# Tuning a nanobody against ImpE, swap by swap

A tryptophan on a beta strand is the landmark of this site on ImpE, a type VI secretion system protein from Pseudomonadota. Nearby are a helix bearing arginine, methionine and phenylalanine, and loops with acidic and polar side chains.

Target sequence, possibly one domain of the protein: MTPEDCLKLGNLDESLRLLQDRIKKQPSNSQDRIFLFQLLAVMGQWDRALTQLKVVKELDDSSIAMVLMYHQVIACERIREQVFLGQKEPMIIGEPKQWIALMIQALRLAAEEKYEASQTFRMQAFEEAPSLGGTINNESFAWLADSDARIGPVIEAIIDGRYIWTSLENLRSIVIEEPVDLRDVVWLPTHFTWQNGGENYGLMPARYPRSYQTDPLLALSRKTVWQEFPHDLSIGYGQKMWITDQSEYPLLETRTIDIKPASSHVEG

Starting nanobody (VHH): QVQLVESGGGLVQAEGSLRLSCLVSGDVFSKALLGWYRQAPGKQREFVARISSKGTTKYADSVRGRFTISKDNSKKTLYLQMGSLQPEDTAVYYCRLFPFLQYWGQGTQVTVSS

The predicted pose of the binder on its target:
Amino acid sequence: MTPEDCLKLGNLDESLRLLQDRIKKQPSNSQDRIFLFQLLAVMGQWDRALTQLKVVKELDDSSIAMVLMYHQVIACERIREQVFLGQKEPMIIGEPKQWIALMIQALRLAAEEKYEASQTFRMQAFEEAPSLGGTINNESFAWLADSDARIGPVIEAIIDGRYIWTSLENLRSIVIEEPVDLRDVVWLPTHFTWQNGGENYGLMPARYPRSYQTDPLLALSRKTVWQEFPHDLSIGYGQKMWITDQSEYPLLETRTIDIKPASSHVEG
Amino acid sequence: QVQLVESGGGLVQAEGSLRLSCLVSGDVFSKALLGWYRQAPGKQREFVARISSKGTTKYADSVRGRFTISKDNSKKTLYLQMGSLQPEDTAVYYCRLFPFLQYWGQGTQVTVSS
């Protein structure tokens, strides 16, 4: 049984053991080292993943761009974990709206187990956030949000080496690549087009923070589960899930989101 | 403020029926994605059924053919008609509303005796 076979079955520990045995036989195989980096990232072993990226850089000049990018991406994921622990604030792209500040405050209060105060700010933020129509995978919606109460109408991304939050009103489109590499179940390459016509290539986190802690299927973004806390706080683990007025959309099955600009809504 | 109030739970014998209701306050009902979830003791909360803003339904495989989700926009009420109930359907049933947010009701207990 190969490490790849164990991975398909969702057995991360066995996949890791078999891959390490394969590497012991040929330590300079850069493809196996890239696989190890990715498996460690799925498992949330950040320091070990960074060590493997360093090894890949020394072994394979053609991988240098990937190595440099994912070094920054892992740093961003560590910041993201701290944001969701209430220990750091995300960088905001776009006009700093009051409702985004209220979301940050609500998240910090929830992390401090102050659930009632957190709910008050979260509900105010949700009332103030814009409700924008558009399409997701060519299916229309009147509004779109993340299913996790800590995120809701916020868009999170990794752009230019920074973990950021923004509002859907700042975006014209989000184009998400089909997952190809194992690391894509952690961070999906994504092309962002802003309302002003600017563009960025970046990544979108594919799973909720710290999804690697309990169940390998959550770490692999193969399912989503919800944990309930007092005062209507529902926290996700596993694959991120968009919701609209029409349906739920797993992030790994999302390819395009197109947003109608707020200024183009002549009906009201 | 949006509030969800479930009702209609209780004790019922196997093969019996119950109808659950969820009254939703606020002006968001007609454009929301609405659903029912359930949680048996010691288990994770699981999906039962949902209905879109346009009335499209989806069911968990375990309840398909036995349960029917519906809504009445004028009464702002979501329903779950449960038939052919079995002991494994015993759970707390929650309604869930998504105007943009996840809102849950407090739950209503359904107990199916053999």

All structures and binding outcomes here came from prediction, with nothing measured at the bench. Numbering is sequential along each chain, not an antibody scheme, so positions up to 114 below are the binder's and higher ones are the target's. Each round was compared with the parent, meaning the best design so far. The starting nanobody had no reliably predicted binding position.

## Round 1: K31L

K31L scored about level with the parent and was not kept. It replaced a flexible, positive CDR1 side chain with a hydrophobic one. Neither version docked convincingly, so there was no sign that leucine had found a surface to cover.

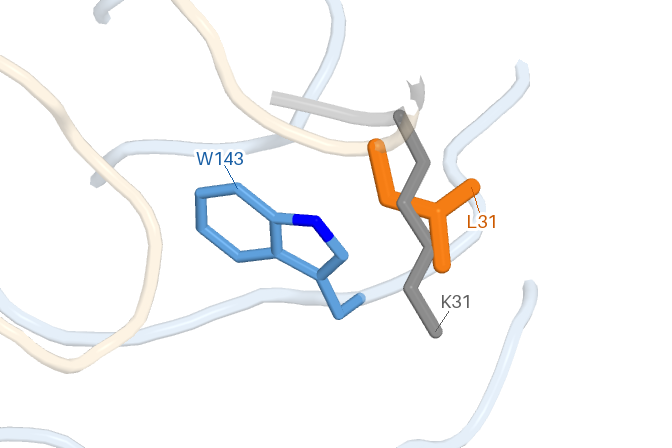
K31L near target W143, with the old side chain in gray, the new one in orange and target residues in blue. Dashes in these pictures mark polar contacts in a single prediction; the text counts only contacts that most of the models share.

## Round 2: F98H

With F98H the result was essentially a tie, and the parent stayed. Histidine kept a flat ring at this CDR3 position while adding polarity. The new ring lay against the target's I243, where the phenylalanine had no dependable placement, but that contact brought no predicted gain.

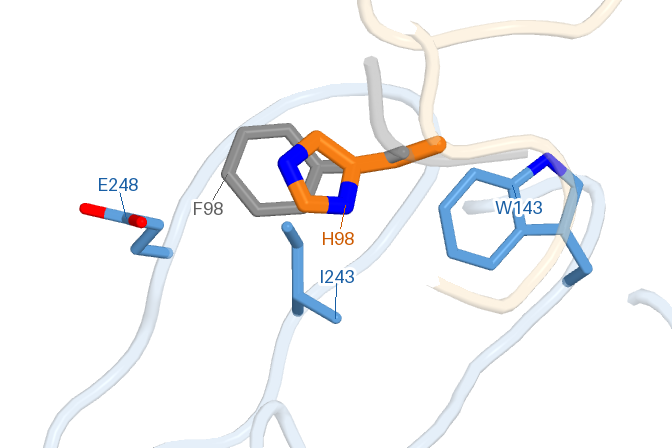
F98H with target W143, I243 and E248.

## Round 3: R50S

R50S made little difference and was set aside. Serine removed a positive charge and most of the side chain's reach from CDR2. With the docking uncertain before and after, this said little about what arginine might offer in a settled complex.

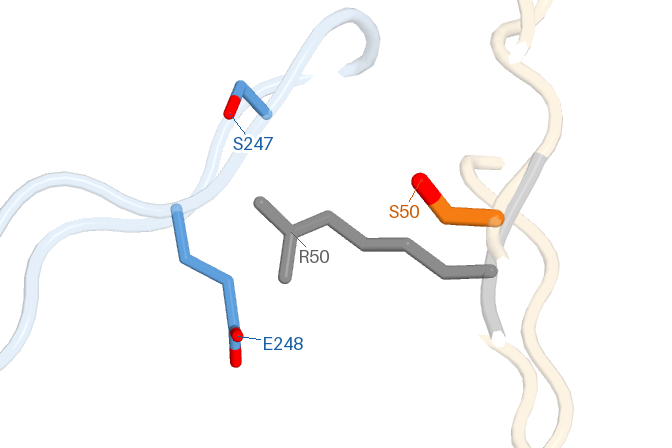
R50S with target S247 and E248.

## Round 4: R50T+S52E+S53G

R50T+S52E+S53G scored below the parent. Together the swaps took a positive charge out of CDR2, added a negative one and loosened the backbone. That could be unfavorable near the target's acidic D245 and E248, but there were no trustworthy contacts to confirm it or to single out one swap.

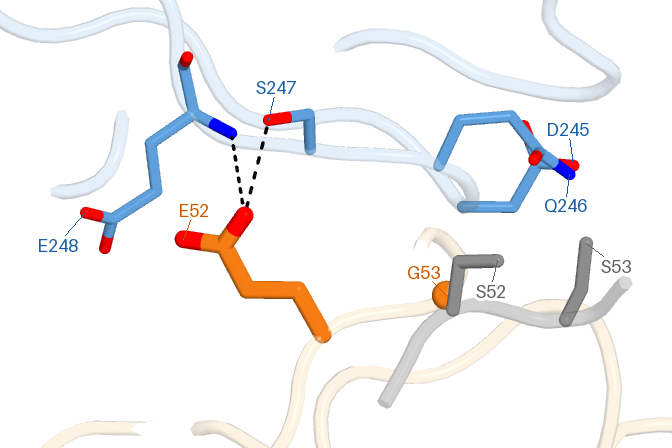
S52E and S53G with target D245, Q246, S247 and E248.

## Round 5: A32R+S52I+Y103F

The parent also came out ahead of A32R+S52I+Y103F. A small CDR1 residue became long and charged, while CDR2 and CDR3 each lost a hydroxyl. The placement remained unresolved, leaving the drop unexplained.

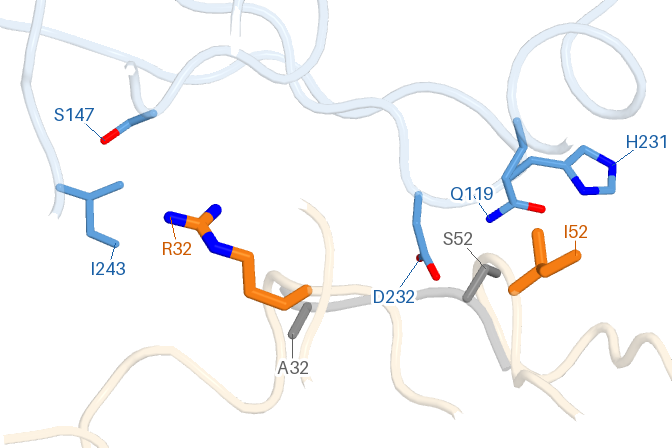
S52I and A32R with target Q119, S147, H231, D232 and I243, the old binder overlaid on the new pose.

## Round 6: R50N+R96K+P99V

R50N+R96K+P99V landed roughly even with the parent and was dropped. Asparagine removed a CDR2 charge, lysine preserved one in CDR3, and valine lifted proline's restraint on that loop. No clear binding arrangement emerged.

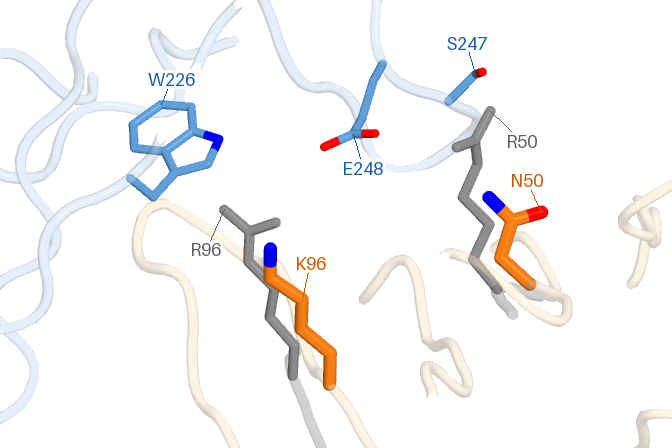
R50N and R96K with target W226, S247 and E248.

## Round 7: L33P+R96K+F100S

L33P+R96K+F100S fell below the parent. It removed large hydrophobic side chains from CDR1 and CDR3 and put a proline where it might distort the backbone. Either could have hurt, but the uncertain docking offered no way to tell.

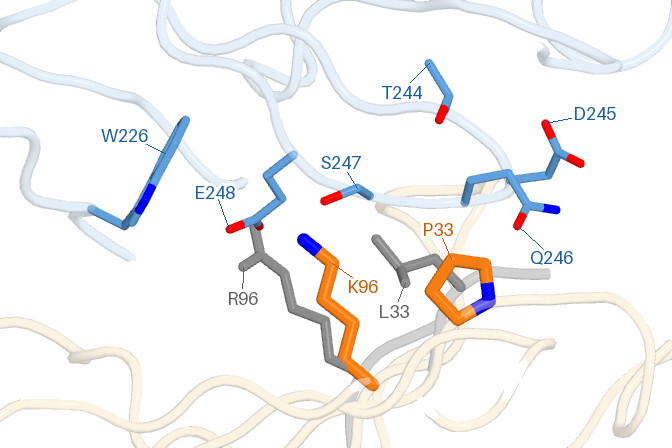
L33P and R96K with target W226, T244, D245, Q246, S247 and E248.

## Round 8: S52M

On its own, S52M scored below the parent, again without a well-defined complex. Glutamate, isoleucine and methionine at this CDR2 position had now all appeared in weaker-scoring designs. A preference for something small would fit, although only methionine was tested alone.

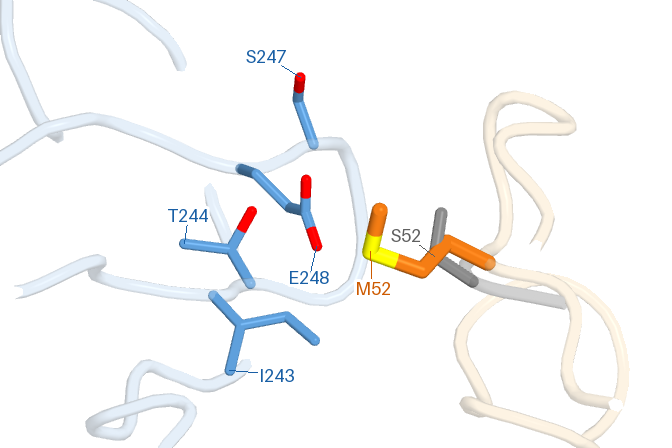
S52M with target I243, T244, S247 and E248, the old binder overlaid on the new pose.

## Round 9: S53P

S53P ranked under the parent too. Proline removed both the serine hydroxyl and the backbone NH, and restricted the shape of CDR2. Losing those hydrogen-bonding groups was a plausible cost, though neither model was firm enough to show it.

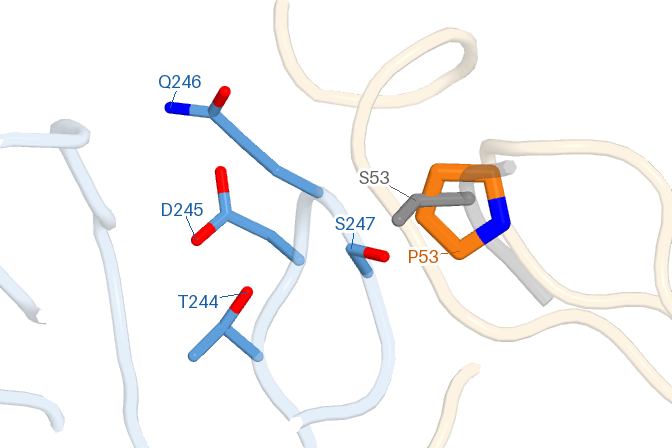
S53P with target T244, D245, Q246 and S247, the old binder overlaid on the new pose.

## Round 10: K54S

K54S scored above the starting design and became the new parent. Where lysine had no reliable placement, serine formed a hydrogen bond with the target's Q246. A short polar side chain probably let CDR2 settle close to that loop, with less flexibility to give up than lysine. As a lone swap, it could be credited with the gain.

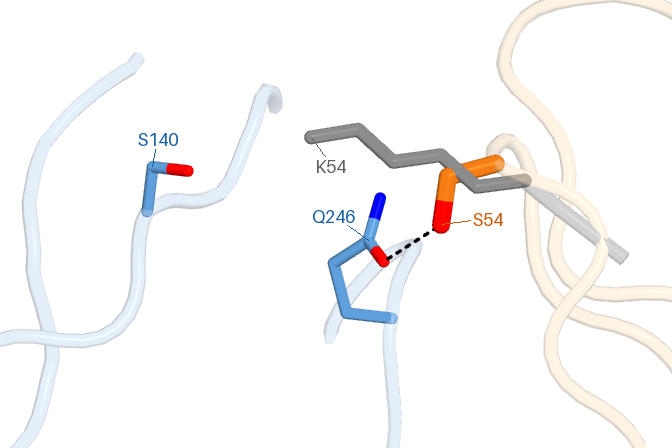
K54S with target S140 and Q246.

## Round 11: F98H+P99V+F100G

F98H+P99V+F100G scored far above the K54S parent, and all three CDR3 swaps were carried forward. H98 rested against the target's W143 and I243, as F98 had. P99 had only grazed W143, whereas V99 leaned on F126 in the target helix. F100 had pressed against F126, A145 and P153, while G100 merely brushed those residues, W143 and G152.

Elsewhere, binder S53 gained a hydrogen bond to the backbone of D245, and the backbone of framework W104 gained one to D232. Binder Y103 lost its contact with M123.

One reading is that removing a bulky ring and a rigid proline let CDR3 sit more comfortably, with valine taking over some of the packing at F126. No single swap could claim the credit. F98H and P99V had each appeared in a tied design, but before K54S was present.

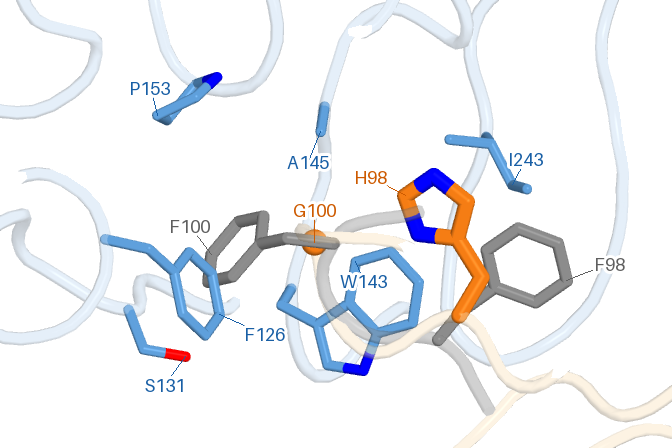
F100G and F98H with target F126, S131, W143, A145, P153 and I243.

## Round 12: S30E

S30E neither rose above nor fell below the new parent to any real degree, and was not adopted. Neither serine nor glutamate at this CDR1 position made lasting contact with ImpE, which probably explains why the extra charge was tolerated.

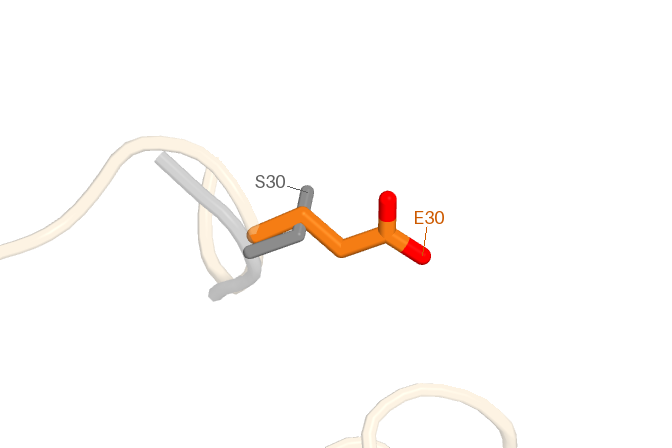
S30E, with no target residue close enough to be drawn.

## Round 13: K31Y+G100M+L101Y

K31Y+G100M+L101Y scored far below the parent. Position 31 kept its hydrogen bond to the target's W143, which used the binder's backbone. M100 packed against W143 and A145, where glycine had made only light contact. L101 had covered R122, M123 and F126 on the helix. Tyrosine left M123, kept the other two, reached A149, and hydrogen-bonded to R122 and the backbone of D232.

Meanwhile, binder Q102 and W104 both lost their hydrogen bonds to D232, and W104 lost its packing there too. The larger side chains may have pushed the end of CDR3 out of place, at a cost their new contacts did not cover.

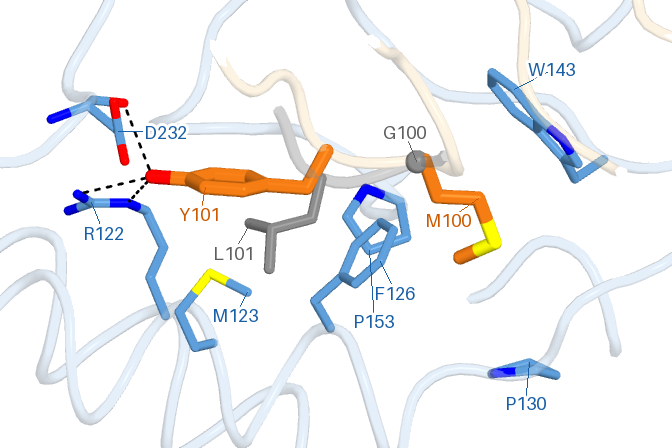
L101Y and G100M with target R122, M123, F126, P130, W143, P153 and D232.

## Round 14: A32H

A32H alone was enough to put the design far below the parent. This CDR1 alanine had only skimmed the target's D245, yet with histidine the binder could no longer be placed reliably. The likely reason is lack of room for a ring, which would also fit the drop in round 5, where arginine was tried here alongside other swaps.

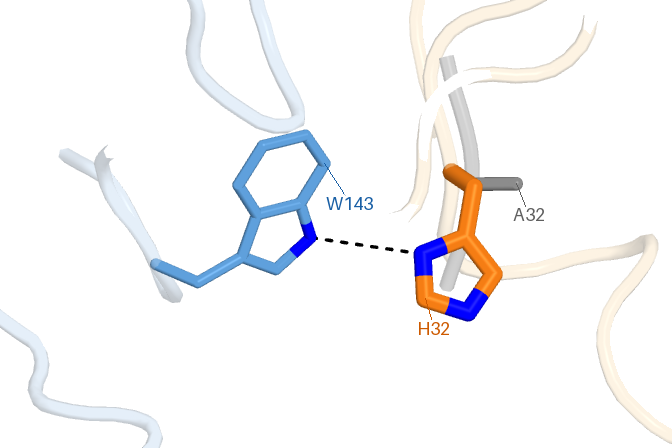
A32H with target W143.

## Round 15: H98L+L101Q+Q102I

A large drop below the parent followed H98L+L101Q+Q102I. L98 kept the contact with the target's I243 and added E248, but gave up W143. Q101 hydrogen-bonded to R122 and the backbone of D232 and lay against F126 and A149, without leucine's packing on M123 and R122. I102 rested against W226 and S234, but could not reproduce glutamine's hydrogen bonds to S234 and the D232 backbone.

Nearby binder residues shifted as well. L33 exchanged I243 for Q246, V99 moved from F126 to W143, Y103 met D232, and W104 lost its backbone hydrogen bond to D232. As in round 13, a more polar residue at 101 came with lost contacts at M123 and D232. That suggests the parent's arrangement mattered, though neither round isolated the cause.

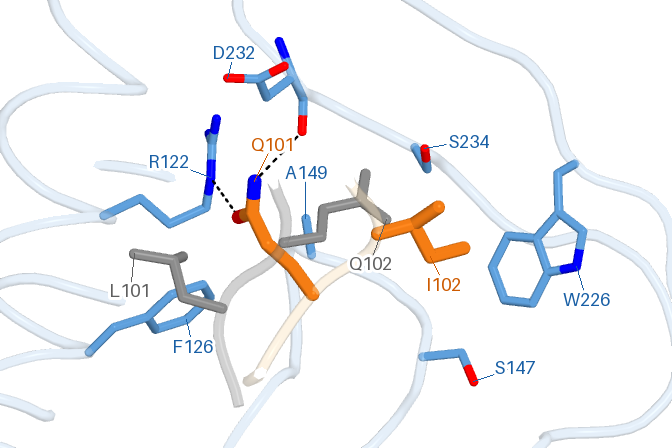
L101Q and Q102I with target R122, F126, S147, A149, W226, D232 and S234.

## Round 16: S53Y+S54A+L101T

S53Y+S54A+L101T finished far below the parent. S53 had nestled against the target's D245, hydrogen-bonding to its backbone and side chain and to Q246. S54 had also bonded to Q246, and L101 had covered the helix. After the swaps, no dependable docking remained. Tyrosine was probably too large, alanine had no hydroxyl, and threonine offered less hydrophobic surface, so any of them could have contributed.

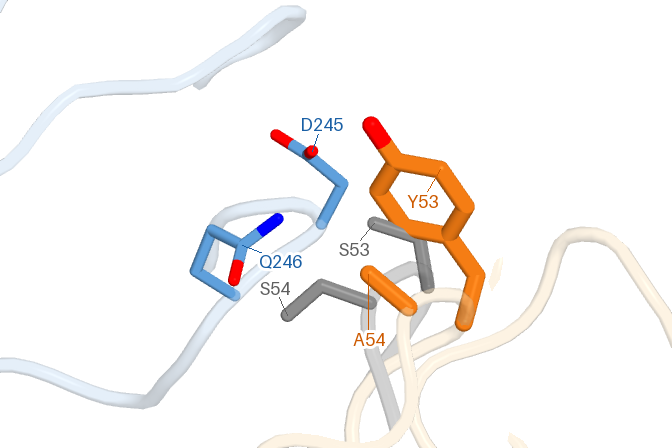
S53Y and S54A with target D245 and Q246.

## Round 17: G55D

G55D scored on a par with the parent, which was retained. Neither glycine nor aspartate at this CDR2 position held a contact with the target. Binder S53 lost a hydrogen bond to the D245 backbone, apparently at little cost while its other interactions remained.

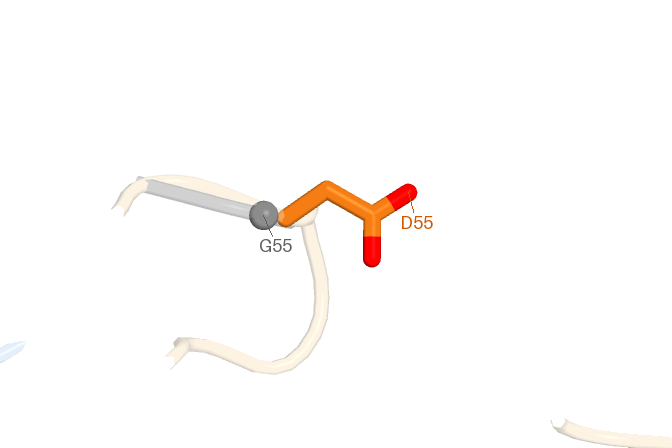
G55D, with no target residue close enough to be drawn.

## The best design and what ImpE favors

The best design was the round 11 parent, K54S+F98H+P99V+F100G. It scored far above the start and had a confidently predicted interface, although real binding remains untested.

Final sequence: QVQLVESGGGLVQAEGSLRLSCLVSGDVFSKALLGWYRQAPGKQREFVARISSSGTTKYADSVRGRFTISKDNSKKTLYLQMGSLQPEDTAVYYCRLHVGLQYWGQGTQVTVSS

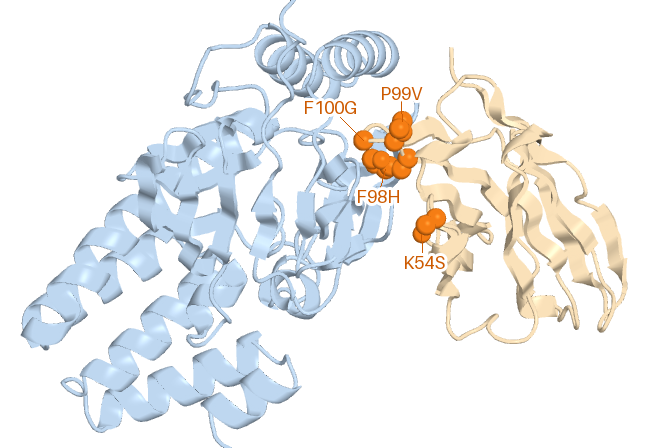
The final complex, with the target in pale blue, the binder in pale orange and side chains that differ from the start as orange spheres.

The predictions favor small polar CDR2 residues against the target's D245 and Q246. Serines at binder positions 52, 53 and 54 all hydrogen-bonded to Q246, with the most direct support for S54. In CDR1, A32 appeared to need its small size, L33 lay against I243, D245 and S247, and K31 held W143 through its backbone.

In CDR3, the favored pattern was a ring at 98 against W143 and I243, valine at 99 against F126, glycine at 100, and leucine at 101 across R122, M123 and F126. Polar Q102 and the backbone of W104 secured the D232 region. Most of this evidence came from combined swaps.

Arginines complemented the target's acids, with binder R50 and R96 forming salt bridges to E248, and framework R45 to E228. Their individual worth remained uncertain, since R50 and R96 were only swapped before the docking settled and R45 never was.

The predictions argue against bulk at binder positions 32 and 52, proline at 53, and CDR3 combinations that trade away the contacts at M123 and D232. Positions 30 and 55 each accepted an acidic side chain, but with no predicted benefit.